Client: My target is the small subunit of an NAD(P)H-dependent nitrite reductase from Pseudomonadota, and my binder is a nanobody.

Target sequence: MDEAWIKVCDVSKLKPDTVFAAETGDRMIAIFLVEDRYFATENVCPHAYALLSDGWLGGKEIECPLHGARFDIETGALIEGPAECGLKTYPVRVEGEDVQCLIPN

Starting nanobody: QLQLVESGGGLVQAGGSMRLSCAASGFSSNYGMGWHRQAPGKQRELVAKIYDDDTEYDDSVKGRFTISRDNTKNTVYLQMNSLKVEDTAVYYCAAKEKEEDNTKVYWGQGTQVTVSS

The two are predicted to dock like this:
């Protein structure tokens, strides 16, 4: 099906070296600004139904707060921990003052 | 400027005790704090965390380690008792600062703890 660029937040909400908890429709998305680059993943840890935005961001790695699964924020790859799969990621762009993610319709 | 400085690490015999300190500057009183550790050849893991009055511990350290906070000194402590060789690691202090829907984590440079048998 088609994908669409959907606004997930104002660019003013994103700060360097942070994870931002965004919602669009019924999706929970984590937005990262690290090394002047934007990344987006699903915000629900696939292991334990915890929010990654409540976890421990270090460099380009996000650690789930519940059981410590760690993921690469750029690729979504599982680095280590009890999860069985990586994270879904979304392309991100900034259009004017809007941060947008490319999301399946 | 927000900074975290760990101290108190060193060499200790198995069965001994050690207290780590993490001095925080520039943080609000509402931040959460945690201690992580990374042993040689292993992944970094959460050891203990404190937010307000709530503390949580990794199962491997429950009953042996205690996290506490002294707000008058803006310092968080990790009291480590009954130390084991497998507790040998670099210990990192970390602080979470949440503003609206943003979370930023600050990391210290780490302090080495070596437990000898």
């Amino acid at each position: 099906m088609d994908e669409a660029w959907i606004k997930v937040c104002d660019v003013s909400k994103l700060k360097p070296d942070t994870v931002f908890a965004a919602e669009t429709g019924d999706r929970m998305i984590a937005i990262f600004l690290v090394e002047d680059r934007y990344f987006a993943t699903e915000n629900v840890c696939p292991h334990a139904y915890a929010l990654l935005s409540d976890g421990w961001l270090g460099g380009k790695e996000i650690e789930c707060p519940l059981h410590g699964a760690r993921f690469d924020i750029e690729t979504g790859a599982l680095i280590e921990g009890p999860a069985e799969c990586g994270l879904k990621t979304y392309p991100v762009r900034v259009e004017g003052e809007d941060v947008q993610c490319l999301i399946p319709n | 400027q927000l900074q975290l400085v760990e101290s108190g690490g060193g060499l200790v015999q198995a069965g001994g005790s050690m207290r780590l300190s993490c001095a925080a500057s520039g943080f609000s009183s509402n931040y959460g704090m945690g201690w992580h550790r990374q042993a040689p050849g292993k992944q970094r893991e959460l050891v203990a965390k404190i937010y307000d009055d709530d503390t949580e511990y990794d199962d491997s350290v429950k009953g042996r380690f205690t996290i506490s906070r002294d707000n008058t000194k803006n310092t968080v402590y990790l009291q480590m008792n009954s130390l084991k060789v497998e507790d040998t690691a670099v210990y990192y202090c970390a602080a979470k600062e949440k503003e609206e829907d943003n979370t930023k984590v600050y990391w210290g440079q780490g302090t080495q703890v070596t437990v000898s048998s």

Which site are we discussing?

Consultant: A surface of strands, loops and short helical stretches, including target residues 16–21 and 53–58. Numbering runs sequentially along each chain, without an antibody scheme. All structures and binding outcomes here are computed predictions, not measurements. The starting nanobody, our initial working design, cannot be placed on the target with confidence.

Client: Can p.Lys96Tyr, in CDR3, be regarded as beneficial for engaging the target?

Consultant: No, it is predicted to be detrimental. An aromatic ring replaces a positive charge, but neither version docks reliably, so contacts cannot explain why.

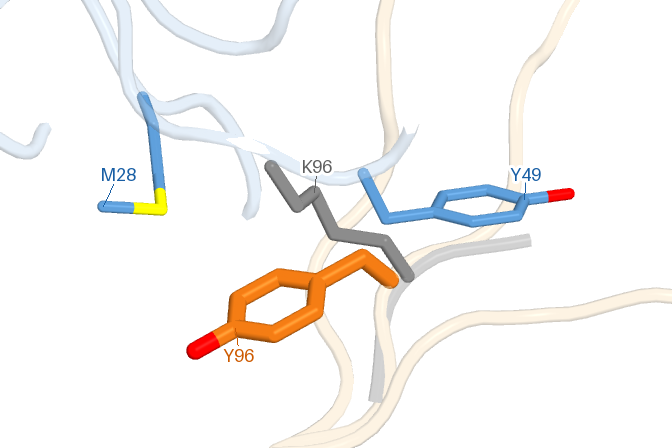
The p.Lys96Tyr change near target Met28 and Tyr49, with the old binder overlaid on the new pose: old side chain gray, new orange, target residues blue. These views use one predicted model apiece and draw its polar contacts as dashes; the text follows the consensus of the predictions, so the two can differ.

Client: What's the binding verdict on p.Val105His, also in CDR3?

Consultant: Unfavorable: weaker predicted binding. A small hydrophobic side chain becomes larger and more polar. Placement stays uncertain, and so does the cause.

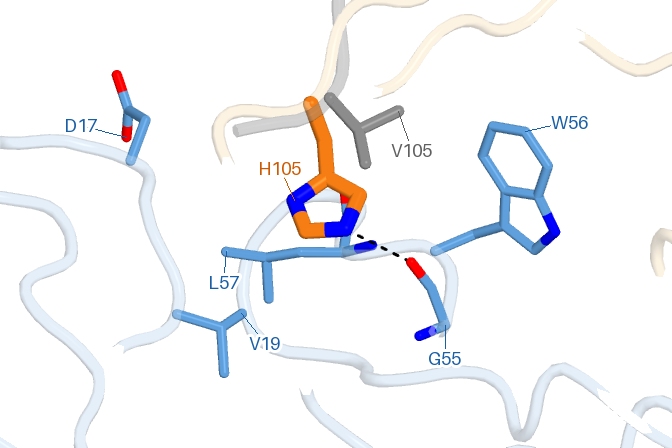
The p.Val105His change with target Val19, Trp56 and Leu57.

Client: Is binding gained or reduced with p.Lys104Val, next door?

Consultant: Reduced, in the prediction. Neither version offers trustworthy contacts, though losing lysine's reach or charge may matter.

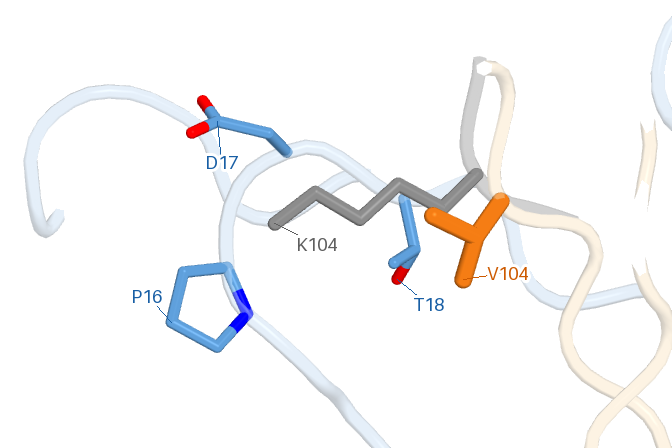
The p.Lys104Val change with target Pro16, Asp17 and Thr18.

Client: Should p.Lys104Arg go into the affinity-maturation round?

Consultant: Yes; it is predicted to boost binding. A credible pose now appears, with Arg104 hydrogen-bonding to the backbone of target Pro16 and resting against target Thr18. Arginine keeps the charge and offers more hydrogen-bond donors, which may help. This mutant becomes the working design.

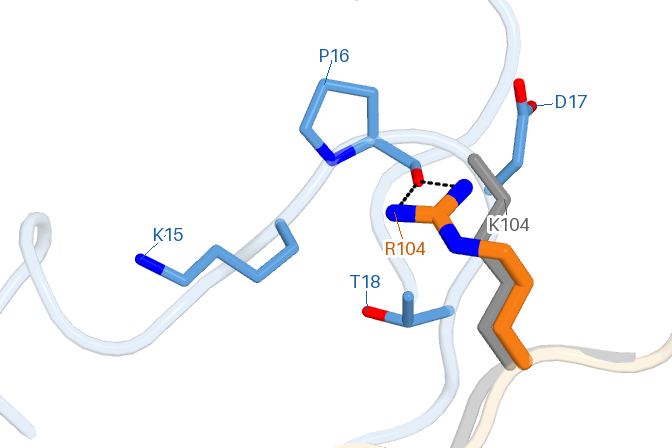
The p.Lys104Arg change beside target Pro16, Asp17 and Thr18.

Client: Does p.Lys96Glu tighten or loosen the modelled complex?

Consultant: It loosens it. Binder Lys96 hydrogen-bonds to the backbone of target Asp54 and lies against that residue and target Trp56. With glutamate the pose becomes uncertain, plausibly because it cannot donate that bond and repels the aspartate.

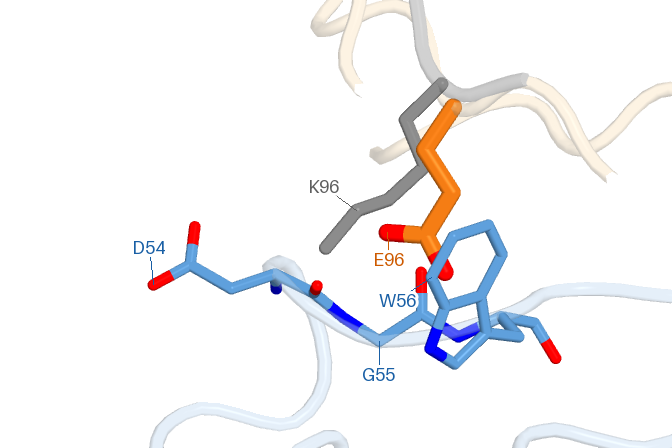
The p.Lys96Glu mutant overlaid on the earlier pose, with target Asp54, Gly55 and Trp56.

Client: Can p.Lys49Trp, in CDR2, be considered beneficial?

Consultant: No, it is expected to harm binding. Binder Lys49 touches target Trp56 and hydrogen-bonds to the backbone of target Pro65. The mutant has no dependable placement; perhaps a rigid ring cannot reproduce lysine's flexible reach.

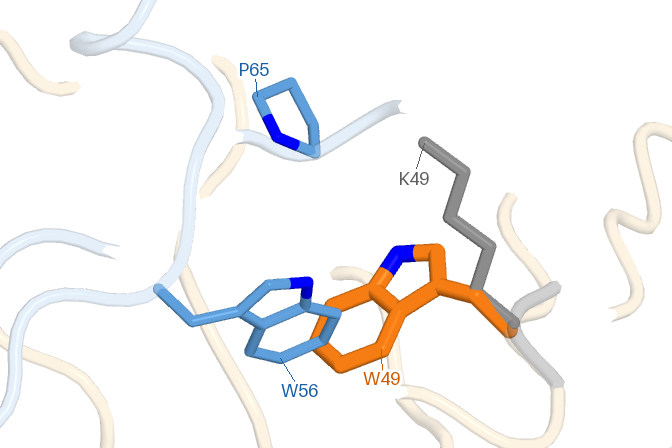
The p.Lys49Trp mutant overlaid on the earlier pose, with target Trp56 and Pro65.

Client: What's the verdict on p.Asn102Tyr, in CDR3?

Consultant: Very unfavorable: much weaker predicted binding. Binder Asn102 hydrogen-bonds to the target's Thr18 and Lys13 backbone, nestling against its Lys15, Thr18 and Phe20. Tyrosine leaves no convincing pose and may simply be too large.

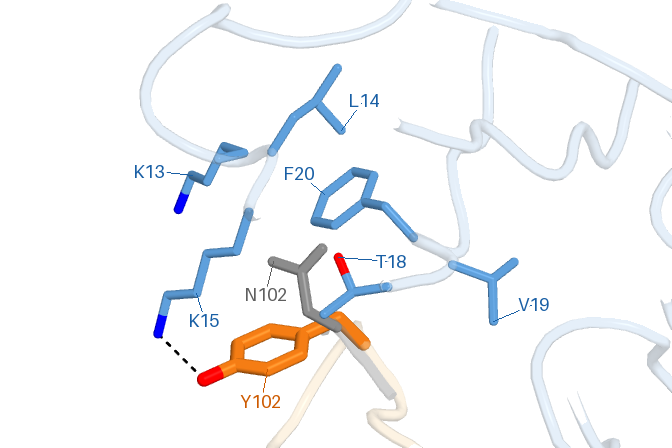
The p.Asn102Tyr change among target Lys13, Lys15, Thr18 and Phe20.

Client: Is binding gained or reduced with p.Lys49Phe?

Consultant: Reduced, as modelled, and the docking becomes doubtful. Phenylalanine cannot donate lysine's hydrogen bond to target Pro65. With both aromatics faring worse, a ring near target Trp56 seems a poor trade here.

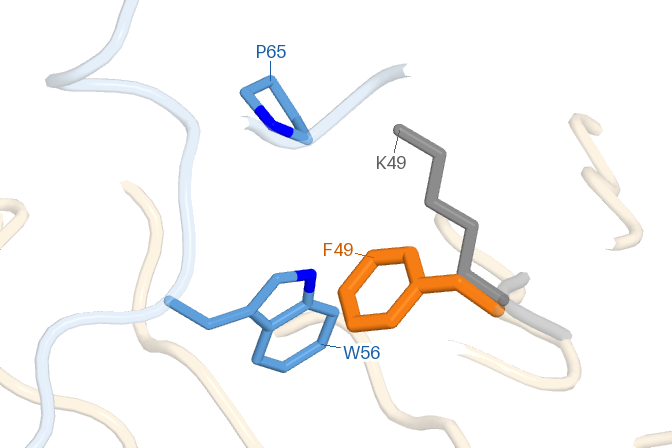
The p.Lys49Phe mutant overlaid on the earlier pose, with target Trp56 and Pro65.

Client: Should p.Asn102Val go into affinity maturation?

Consultant: Yes; predicted binding improves. Val102 sits against target Lys13, Thr18 and Phe20. Asparagine's hydrogen bonds disappear, as does the one from binder Arg104 to target Pro16, so compact hydrophobic packing apparently outweighs them. The working design now carries p.Asn102Val/p.Lys104Arg.

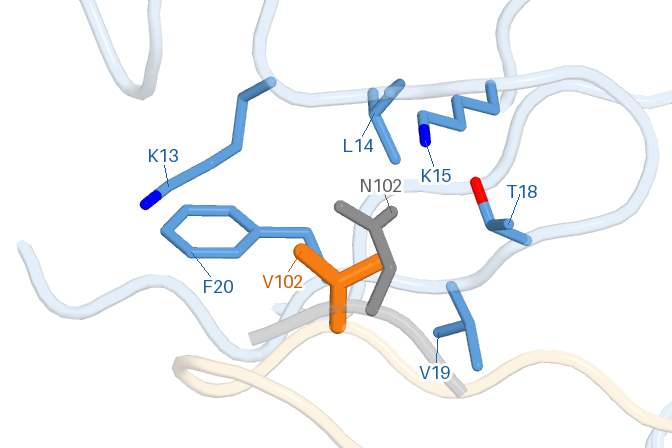
The p.Asn102Val change among target Lys13, Lys15, Thr18 and Phe20.

Client: In the model, does p.Val102Thr tighten or loosen the complex?

Consultant: It loosens the modelled complex greatly. Valine's contacts with target Lys13, Thr18 and Phe20 give way to an unresolved pose. Swapping a methyl for a hydroxyl probably spoils the packing, although polar asparagine supports a pose, so polarity alone is not the explanation.

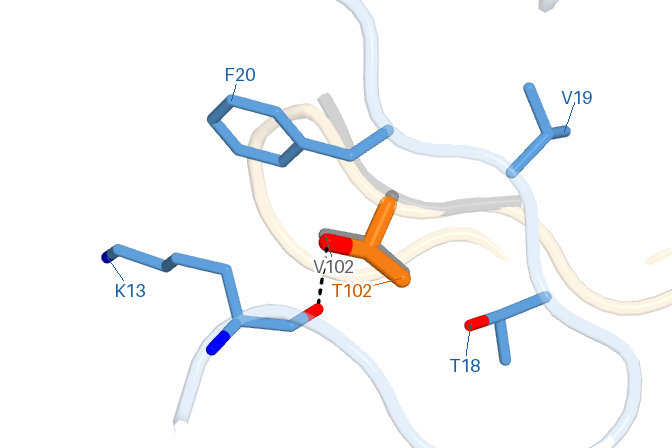
The p.Val102Thr change with target Lys13, Thr18 and Phe20.

Client: Can p.Thr103Tyr, in CDR3, be regarded as beneficial?

Consultant: No, it is predicted to be highly detrimental. Binder Thr103 pairs backbone to backbone with target Val19 and hydrogen-bonds to the backbone of target Ser53. The mutant cannot be placed reliably; tyrosine's hydroxyl probably sits too far out to substitute.

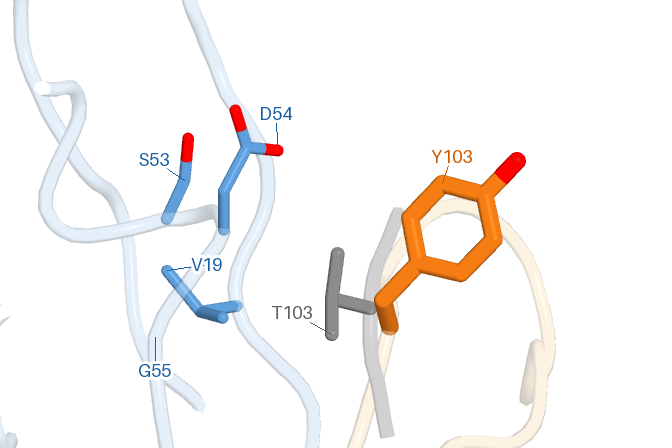
The p.Thr103Tyr mutant overlaid on the earlier pose, with target Val19 and Ser53.

Client: What's the verdict on reverting with p.Arg104Lys?

Consultant: Indifferent: no real change in predicted binding. Lysine keeps the contact with target Thr18, adding a hydrogen bond to the target's Pro16 backbone and a salt bridge to its Asp17, yet these bring no net gain. With binder Val102 present, either positive residue seems to serve. The working design keeps arginine.

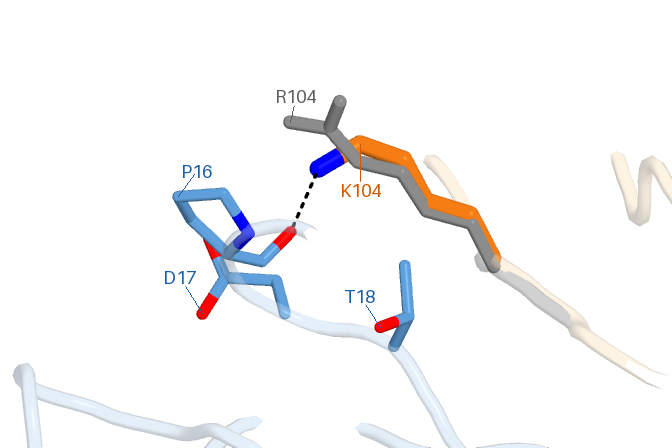
The p.Arg104Lys change beside target Pro16, Asp17 and Thr18.

Client: Is binding gained or reduced with p.Asp101Leu, in CDR3?

Consultant: Neither; predicted binding is about the same. Both residues lean on target Phe20 and pair with target Ala21 through the backbone, which may explain the tolerance. Binder Val102 loses touch with target Lys13, at no evident cost. Aspartate stays.

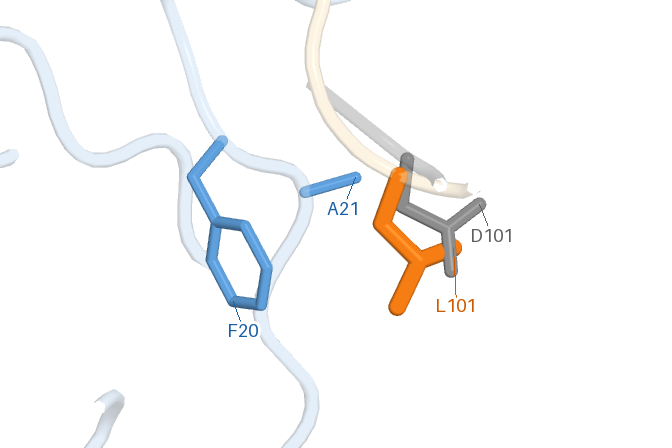
The p.Asp101Leu change with target Phe20 and Ala21.

Client: Should p.Thr103Arg go into the maturation round?

Consultant: No; it is expected to undermine binding severely. Threonine's bonds to target Val19 and Ser53 give way to an uncertain pose. Like tyrosine, arginine may be too big to sit so near the target's backbone.

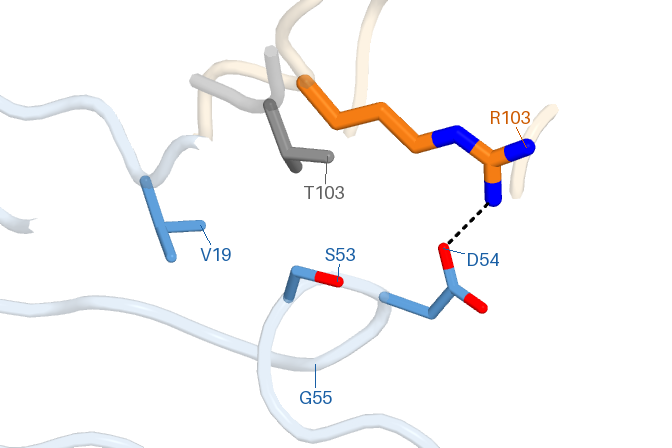
The p.Thr103Arg change with target Val19, Ser53 and Asp54.

Client: Does p.Lys98Asn, in CDR3, tighten or loosen the modelled complex?

Consultant: It loosens it sharply. Binder Lys98 forms a salt bridge with target Asp54, which short, neutral asparagine cannot make. No credible pose remains, suggesting that this charge pair helps anchor the loop.

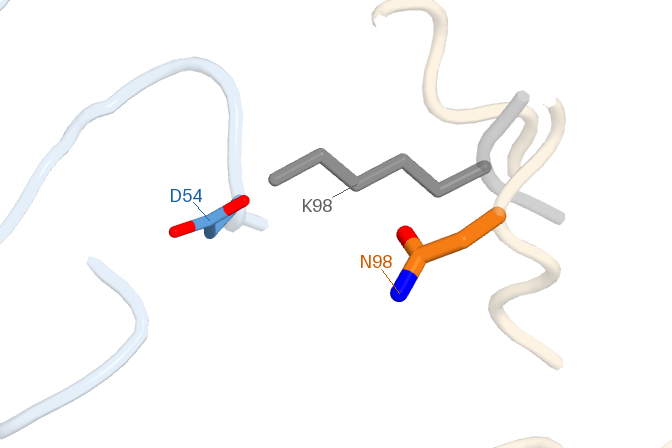
The p.Lys98Asn change beside target Asp54.

Client: Can p.Arg104Trp be considered beneficial?

Consultant: No, predicted binding is far weaker. Arginine rests on target Thr18, whereas the tryptophan mutant has no reliable placement. Taken with valine's result, this suggests a preference for a flexible, positive side chain near target Asp17.

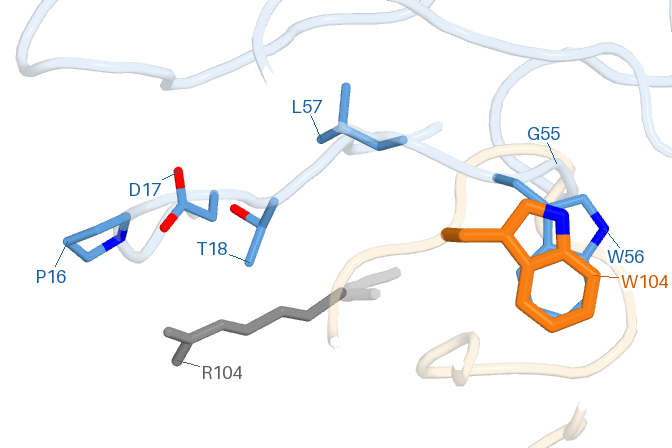
The p.Arg104Trp mutant overlaid on the earlier pose, with target Asp17, Thr18 and Trp56.

Client: What's the binding verdict on p.Gly32Thr, in CDR1?

Consultant: Very favorable: much stronger predicted binding. Glycine makes no consistent target contact, while Thr32 presses against target Trp56, probably filling out the pocket around that ring. A hydrogen bond from binder Gln43 to target Arg70 is lost, but this mutant becomes the working design.

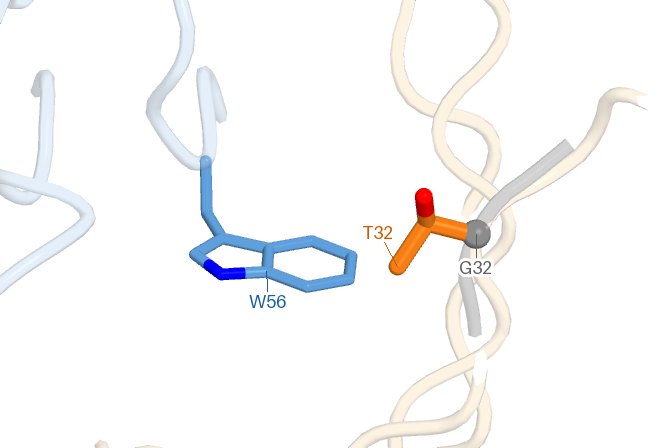
The p.Gly32Thr change beside target Trp56.

Client: Which design ranks highest overall?

Consultant: The one carrying p.Gly32Thr/p.Asn102Val/p.Lys104Arg. It is predicted to bind far better than the start, with a confidently modelled interface.

Its sequence: QLQLVESGGGLVQAGGSMRLSCAASGFSSNYTMGWHRQAPGKQRELVAKIYDDDTEYDDSVKGRFTISRDNTKNTVYLQMNSLKVEDTAVYYCAAKEKEEDVTRVYWGQGTQVTVSS

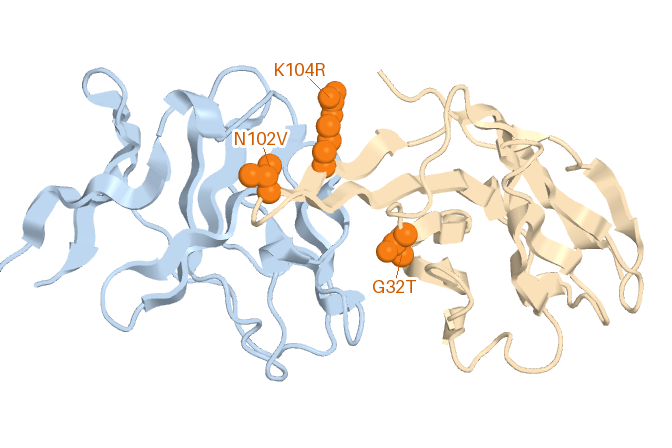
The whole final complex, target pale blue and binder pale orange, with the side chains of p.Gly32Thr/p.Asn102Val/p.Lys104Arg as orange spheres.

Client: So what does this target want from a binder?

Consultant: The predictions favor surrounding target Trp56, here with binder Thr32, Lys49, Ala94, Lys96 and Val105, plus framework His36, Leu46 and Trp107. The roles of Ala94 and those framework residues rest on contacts alone. Target Asp54 appears to want positive partners, supplied by binder Lys96 and Lys98.

They also favor CDR3 running along the target's strand, with binder residues 101 and 103 bonding through their backbones to target Ala21 and Val19. On the binder, position 101 accepts aspartate or leucine, 102 does best with compact, hydrophobic valine, 103 with small, hydrogen-bonding threonine, and 104 with arginine or, alongside Val102, lysine.

The predictions argue against aromatics at binder positions 49 and 102–104, threonine at 102, arginine at 103, histidine at 105, and removing the positive charge at 96, 98 or 104.